# Editing a nanobody against a thiamine-binding protein domain-containing protein

The target was a thiamine-binding protein domain-containing protein from Spizellomycetales.

Target sequence: MKVVADFCLIPLGVGTSLTKYVAIVQQTLQASPHIKYLMHSCGTNIEGEWDHVMEAIKSCHTSLHTRHAVPRIHTTVRIGTRIDKDSSIQEKIDRVKSELESSSSSS

Starting nanobody, numbered sequentially along its chain: QVQLVESGGGLVQAGDSLRLSCAASGRTFNLIDMGWFRQAPGKERERVASIVLGIGITDYADSVKGRFTISRDNAKRTLYLQMNTLKPEDTAVYYCAALTASARDYWGQGTQVTVSS

Modelled complex:
Amino acid sequence: MKVVADFCLIPLGVGTSLTKYVAIVQQTLQASPHIKYLMHSCGTNIEGEWDHVMEAIKSCHTSLHTRHAVPRIHTTVRIGTRIDKDSSIQEKIDRVKSELESSSSSS
Amino acid sequence: QVQLVESGGGLVQAGDSLRLSCAASGRTFNLIDMGWFRQAPGKERERVASIVLGIGITDYADSVKGRFTISRDNAKRTLYLQMNTLKPEDTAVYYCAALTASARDYWGQGTQVTVSS
Repeated sequence: MKVVADFCLIPLGVGTSLTKYVAIVQQTLQASPHIKYLMHSCGTNIEGEWDHVMEAIKSCHTSLHTRHAVPRIHTTVRIGTRIDKDSSIQEKIDRVKSELESSSSSS
Repeated sequence: QVQLVESGGGLVQAGDSLRLSCAASGRTFNLIDMGWFRQAPGKERERVASIVLGIGITDYADSVKGRFTISRDNAKRTLYLQMNTLKPEDTAVYYCAALTASARDYWGQGTQVTVSS
């Protein structure tokens, strides 16, 4: 089942600087061969098969807990699925752009 | 699959240095982290040091900071642990570990390090 999702992983108990942990998350996703991802200012878009997406998120938790001494993590995930046609991060963006262009008017 | 083989352990005296090596073979392209763990008799296994592959971010247990250095040679697919100023409490079996992007752990069989006073 194809998933297009967004997740926000927040390490807790690590101080105020999160840049190190964000970099580790992005490196984990870069090494994940069955998903596509796009970092944004509030989290990360991710797409792939259900099991691969969930496994990638789990891998971020496993790395941070077992290798980087993060004692607690809270992750929010928003998951979209559909069966009536294909979906992707880029396709969702392209549909909105097309709608904006078709609704433009002379003024 | 990934195979990990440790070497470089032995018996040394307090204050000495020792360098551990871990040769990785097999399908290593999806590894995200490698690290060294240790287990002393009657103790739980503990993390000693870790390194994020690709970007090189390292983490160390407080008990070894400033004395131990983790590094990796990508060309040789080898992980190192340089252990300086060794103490009797560093005596343990040292394990090399690798983590994949699919949350799978691989472990070596371990190498004994014994530090006498």

Nothing was measured experimentally; all structures and binding effects were computational predictions.

Variant 1. Carrying Leu53Ile/Ser102Pro, the binder was predicted to interact more strongly with the target than the starting design did. In CDR2, Leu53 had only grazed target Gln27, whereas Ile53 made a backbone hydrogen bond to it. In CDR3, Pro102 kept the serine's contact with target Glu55 and added Pro33, perhaps also stiffening the loop. Binder Ala103 reached target Thr62, while binder Asp33 and Ala101 lost backbone hydrogen bonds. Neither edit could be credited alone, and both were carried forward in the new parent.

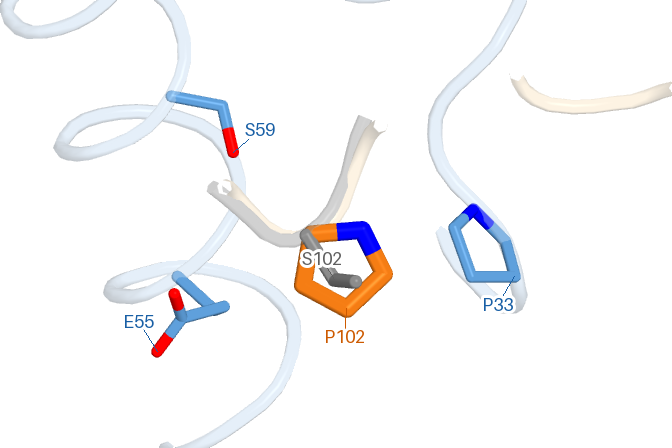
Ser102Pro beside target Pro33, Glu55 and Ser59, with the old side chain gray, the new one orange and target residues blue. The close-ups each come from a single predicted structure, whose polar contacts are dashed; the text counts only contacts that most of the models share.

Variant 2. For this binder, Ile57Leu hindered predicted binding. Ile57 in CDR2 had rested against target Lys20 and Ile24, but leucine retained only Lys20. Moving the side-chain branch point apparently spoiled a hydrophobic fit against the helix, and the parent was kept.

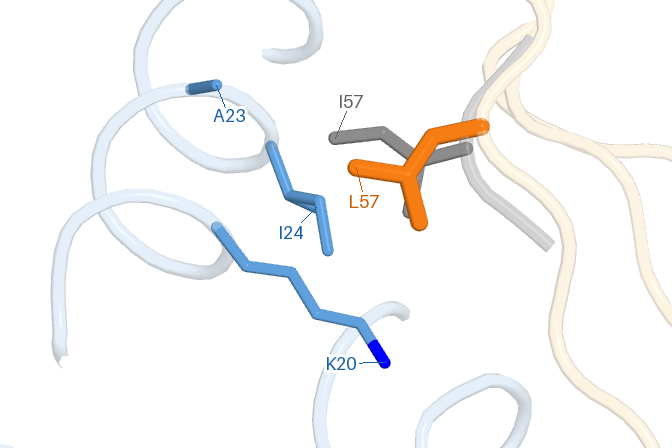
Ile57Leu beside target Lys20, Ala23 and Ile24.

Variant 3. With Asp59Glu, the modelled complex was looser than the parent's. Both acids at this CDR2 position formed a salt bridge with target Lys20 and lay against His68, but only aspartate hydrogen-bonded to the histidine. The extra methylene probably carried the carboxylate out of position for that bond.

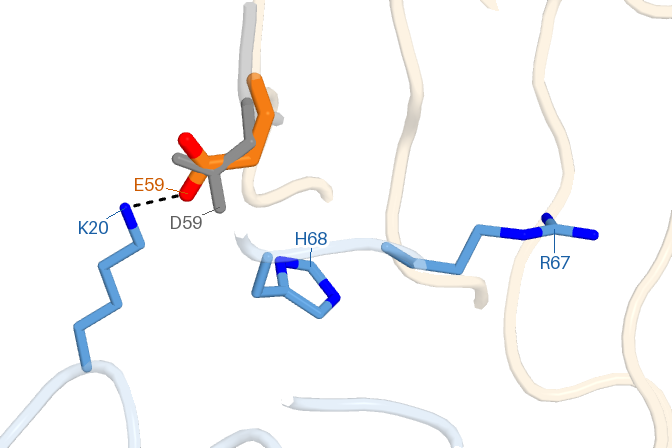
Asp59Glu with target Lys20, Arg67 and His68.

Variant 4. The binder bearing Asn30Val/Asp33Gln fell far short of the parent in the predictions and could not be placed reliably on the target. Of these CDR1 residues, Asn30 had merely brushed target Ala31, while Asp33 had made a salt bridge with target Arg67 and a hydrogen bond to His68. Losing the acid seemed the likelier cause, although the edits were not separated.

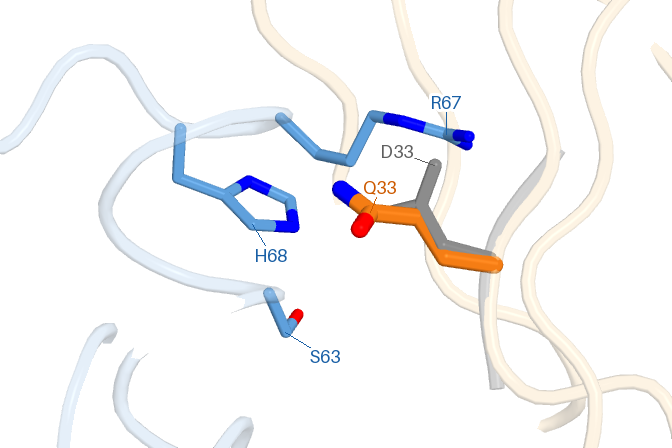
Asp33Gln overlaid on the parent's pose, near target Ser63, Arg67 and His68.

Variant 5. Edited by Ala101Gly, the binder was expected to hold the target much less strongly. Ala101 in CDR3 had nestled against target Ala31 and Ser32, whereas glycine only skimmed target Ala31 and Pro33. Removing the methyl group probably cost both a close fit and some restraint on the loop.

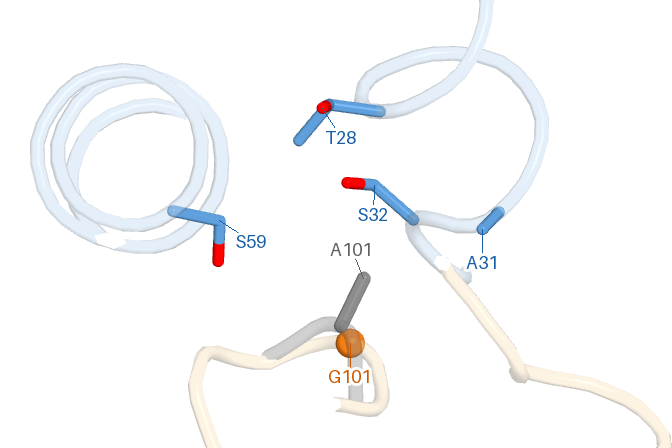
Ala101Gly among target Thr28, Ala31, Ser32 and Ser59.

Variant 6. Carrying Asp59Met/Ala97Ser, the binder formed a weaker predicted interaction than the parent. Met59 still touched target His68 but lost the hydrogen bond to it and the salt bridge with Lys20. In CDR3, Ser97 turned a marginal contact with target Arg67 into a hydrogen bond, and the backbone of binder Ala98 bonded there too. Binder Ser50 lost its packing against Arg67, and binder Ile53 its bond to target Gln27. The new bonds apparently did not offset the losses.

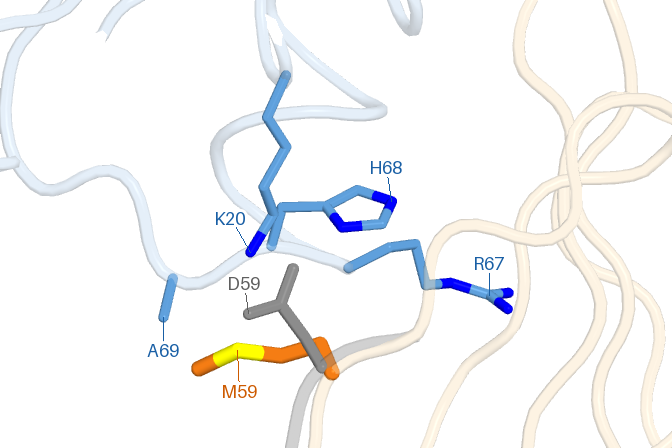
Asp59Met with target Lys20, Arg67, His68 and Ala69.

Variant 7. The pair Ser50Arg/Ala101Phe greatly hindered predicted binding, leaving no dependable model of the complex. Ser50 in CDR2 had sat against target Arg67 and hydrogen-bonded to its backbone, while binder Ala101 had fitted against target Ala31 and Ser32. Both edits put bulky side chains where small ones had lain close to the target, so either might have caused crowding.

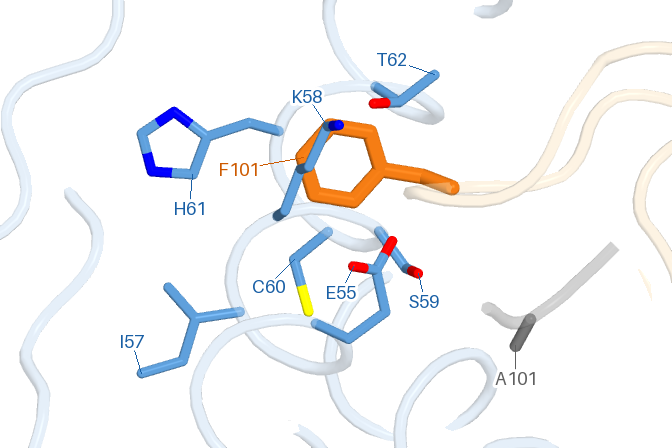
Ala101Phe overlaid on the parent's pose, near target Glu55, Lys58, Ser59 and Thr62.

Variant 8. With Ile32Met/Leu99Ser, the complex was predicted to be much looser than the parent's, and its geometry was uncertain. Ile32 in CDR1 had contacted target Thr28, and Leu99 in CDR3 had covered target Thr62, Ser63 and Arg67. Serine offered far less nonpolar surface and methionine was more flexible, so either edit could have undermined the packing.

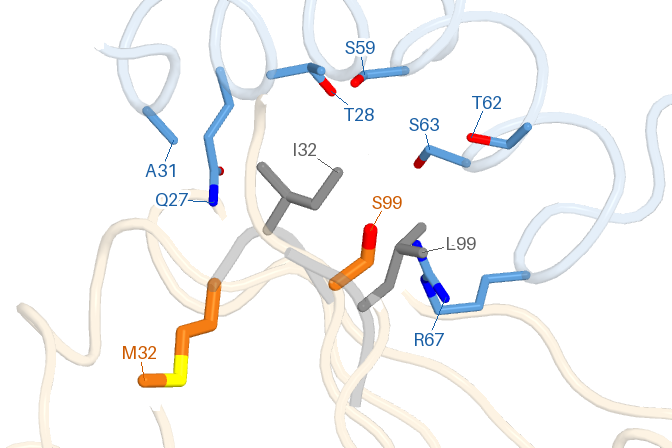
Leu99Ser and Ile32Met with target Thr28, Thr62, Ser63, Arg67 and their neighbours.

Variant 9. The binder bearing Asp33Gly/Ala103Asp greatly underperformed the parent in the calculations, which gave no trustworthy binding orientation. Glycine removed the carboxylate that had engaged target Arg67 and His68. Ala103 in CDR3 had lain against target Ser59 and Thr62, with a backbone hydrogen bond to Ser59, and a charge may have been costly to bury there. The two effects could not be distinguished.

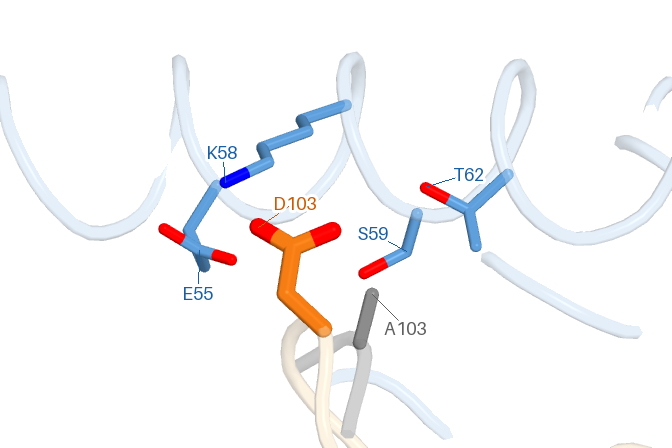
Ala103Asp overlaid on the parent's pose, near target Glu55, Lys58, Ser59 and Thr62.

Variant 10. Edited by Leu31Val/Asp59Glu, the binder was expected to bind less strongly than the parent. Val31 in CDR1 gave up leucine's faint contact with target Ala31. Glu59 again kept the salt bridge with target Lys20 but lacked the hydrogen bond to His68. Binder Ser50 also lost its packing against target Arg67, and binder Ile53 its bond to target Gln27. Variant 3 suggested that Asp59Glu was enough to cause a decline.

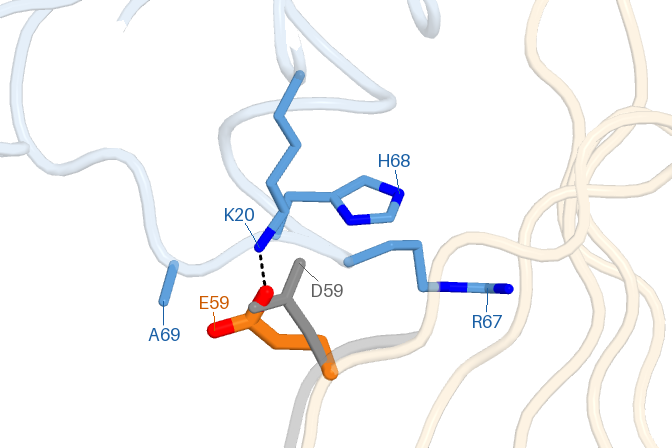
Asp59Glu beside target Lys20, Arg67, His68 and Ala69.

Variant 11. Carrying Asp105Arg, the binder formed a predicted interaction that roughly matched the parent's. Asp105 in CDR3 had made a salt bridge with target Arg67, whereas arginine only brushed target Thr66. The backbone of binder Ala98 gained a hydrogen bond to Arg67. Tolerance of a charge reversal suggested that the salt bridge contributed little, or that the new bond compensated. The parent was kept.

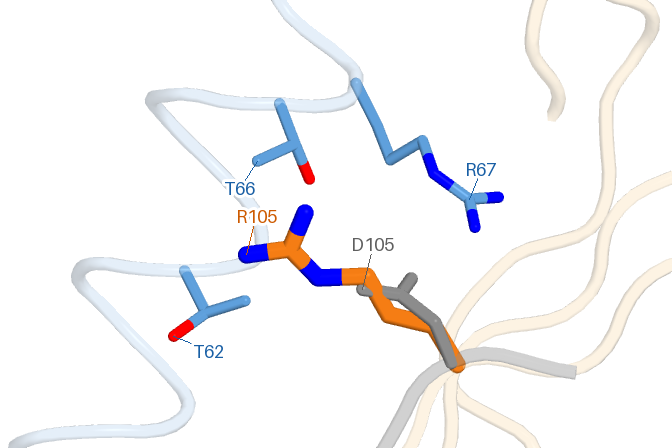
Asp105Arg with target Thr62, Thr66 and Arg67.

Variant 12. For this binder, Ala103Pro helped predicted binding. Proline gave up alanine's backbone hydrogen bond to target Ser59 but stayed against Ser59 and Thr62 and also reached Lys58. Binder Asp33 exchanged its salt bridge with target Arg67 for a hydrogen bond to Ser63, and binder Ala101 lost contact with target Ala31. Broader packing and a stiffer CDR3 plausibly outweighed the losses, and this variant became the parent.

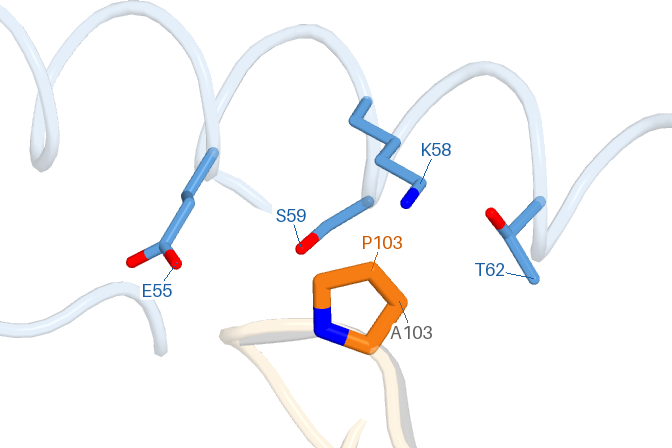
Ala103Pro beside target Glu55, Lys58, Ser59 and Thr62.

Variant 13. With Phe29Ser/Ser50Ala, the modelled complex was tighter than the parent's. Neither residue at CDR1 position 29 made lasting contact with the target. Ala50 remained against target Arg67 but lacked serine's hydrogen bond to its backbone. The contacts did not explain the gain or show which edit produced it. Both edits were carried forward.

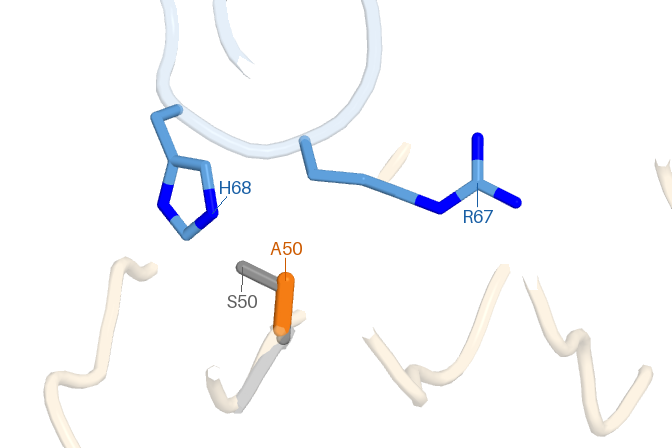
Ser50Ala with target Arg67 and His68.

Variant 14. The binder bearing Ala50Leu performed far worse than the parent in the predictions. Leucine extended alanine's contact with target Arg67 to His68, but its neighbours rearranged. Binder Asp33 lost its hydrogen bonds to target Ser63 and His68 and formed a salt bridge with Arg67. Framework Arg47 traded packing against that target arginine for a bond to its backbone, and binder Ala98 also bonded to it. The larger side chain probably crowded a more favorable polar network.

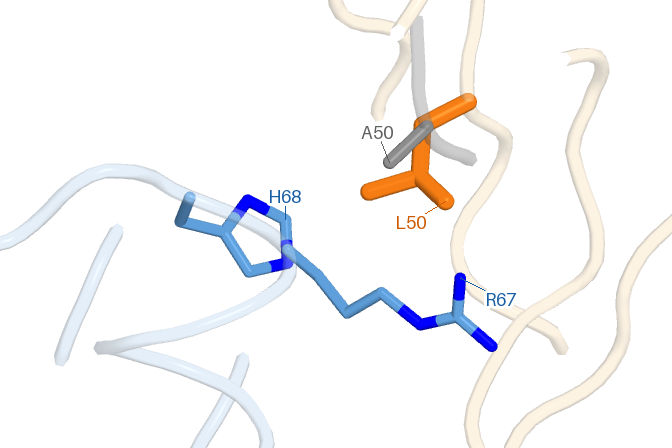
Ala50Leu beside target Arg67 and His68.

Variant 15. Edited by Ile53Leu/Pro103Ala, which restored two starting residues, the binder was expected to bind much less strongly. Leu53 lost the backbone hydrogen bond to target Gln27. Ala103 recovered its bond to target Ser59 but no longer reached Lys58, while binder Ala101 regained target Ala31. The result agreed with the benefit of proline in variant 12, though the share due to position 53 remained unknown.

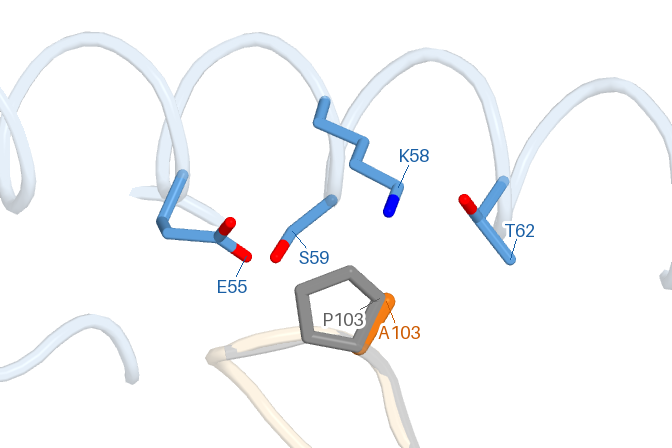
Pro103Ala with target Glu55, Lys58, Ser59 and Thr62.

Variant 16. Carrying Asp33Gly/Ile57Tyr, the binder formed a far weaker predicted interaction than the parent, with no reliable placement on the target. Glycine removed the side chain that had hydrogen-bonded to target Ser63 and His68. Tyrosine introduced a large ring where isoleucine had fitted against target Lys20 and Ile24. Either change might have been responsible.

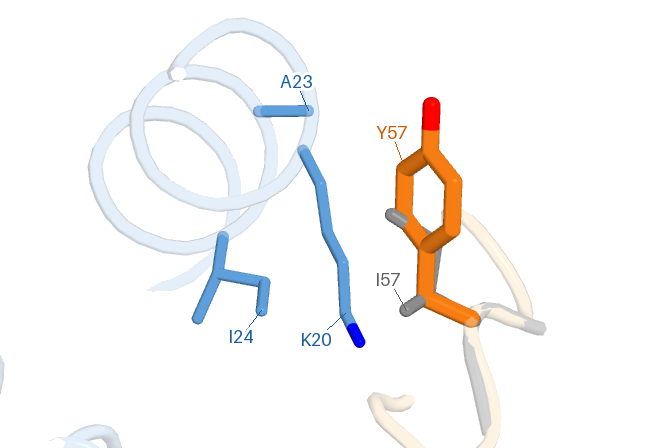
Ile57Tyr overlaid on the parent's pose, near target Lys20, Ala23 and Ile24.

Variant 17. Together, Pro102Ser/Asp105Leu severely hindered predicted binding. Proline's packing against target Pro33 and Glu55 gave way to glancing contacts with target Glu55 and Ser59, and Leu105 could not keep the salt bridge with target Arg67. Binder Asp33 lost its bond to target His68 and paired with Arg67, while binder Leu99 and Ala101 gained packing. Since position 105 had tolerated arginine, losing the proline was a plausible contributor, but leucine may have carried its own cost.

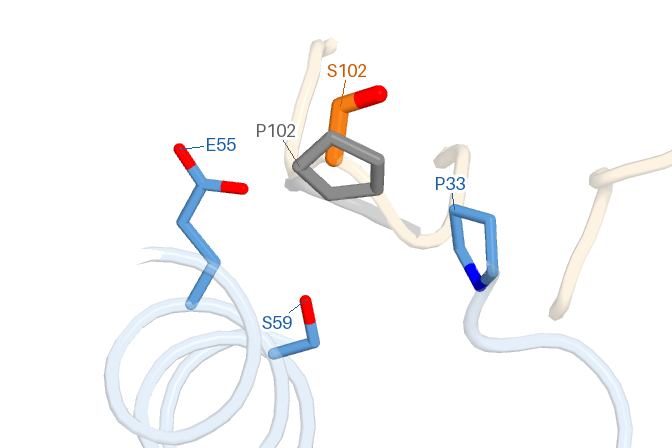
Pro102Ser beside target Pro33, Glu55 and Ser59.

Variant 18. With Leu99Tyr, the complex was computed to be much looser than the parent's. Tyrosine kept leucine's contacts with target Thr62 and Ser63, reached Ser59 and hydrogen-bonded to Thr62. However, binder Pro103 shifted from target Thr62 toward Glu55, and binder Asp33 again exchanged its bond to target His68 for a salt bridge with Arg67. The ring appeared to gain its contacts at its neighbours' expense.

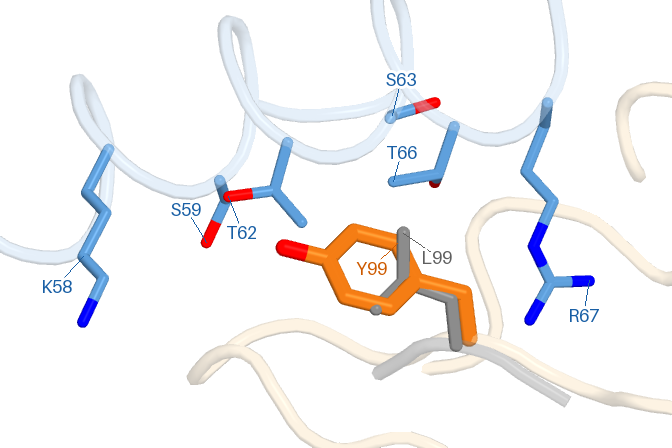
Leu99Tyr among target Ser59, Thr62, Ser63 and Arg67.

Variant 19. The binder bearing Pro102Met underperformed the parent in the predictions. Methionine stayed against target Pro33 but lost Glu55, although binder Ala101 regained contact with target Ala31 and a backbone hydrogen bond to target Ser59. Proline's compact, rigid ring probably suited this spot better than a long, flexible chain, and the parent was kept.

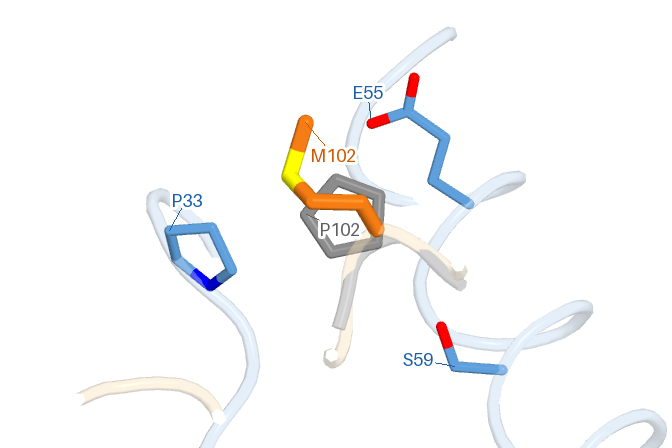
Pro102Met with target Pro33, Glu55 and Ser59.

The best design overall was variant 13, which carried Phe29Ser/Ser50Ala/Leu53Ile/Ser102Pro/Ala103Pro. It was predicted to bind far better than the starting nanobody, and its interface was modelled with confidence.

Final sequence: QVQLVESGGGLVQAGDSLRLSCAASGRTSNLIDMGWFRQAPGKERERVAAIVIGIGITDYADSVKGRFTISRDNAKRTLYLQMNTLKPEDTAVYYCAALTAPPRDYWGQGTQVTVSS

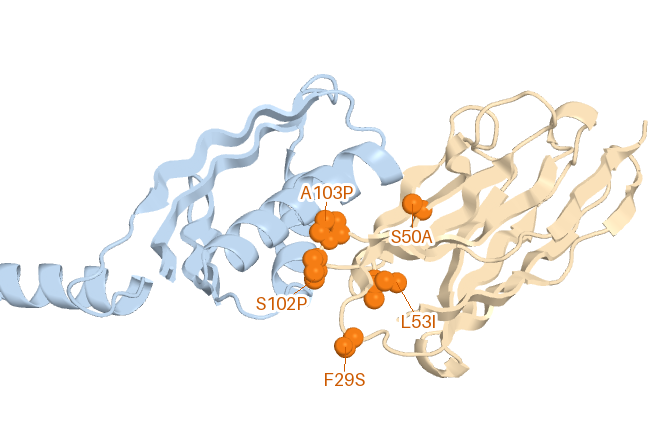
The whole final complex, with the target pale blue, the binder pale orange and side chains that differ from the start as orange spheres.

Against this mostly helical site, the predictions favored short acidic side chains at binder positions 33 and 59. Both aspartates hydrogen-bonded to target His68, with Asp33 also engaging target Ser63 and Asp59 pairing with target Lys20. Every variant that lost either bond to His68 fared worse. By contrast, the salt bridge from binder Asp105 to target Arg67 appeared replaceable.

Around these acids, the predictions favored closely fitted aliphatic residues: binder Ile57 against target Lys20 and Ile24, Leu99 against target Thr62 and Ser63, and Ala101 against target Ser32. Binder Ile32, Val52, Ile53 and Ile55 lined the target helix around Gln27, while binder Phe37, Arg47 and a small residue at position 50 met target Arg67. Proline was preferred at CDR3 positions 102 and 103, facing target Pro33 and the helix from Glu55 to Thr62.

The predictions argued against adding bulk at binder positions 50 or 99, removing the methyl group at 101, moving the branch at 57, or replacing either proline or the aspartates at 33 and 59. They favored side chains that fitted while leaving the hydrogen bonds to target His68 intact over those that simply touched more of the target.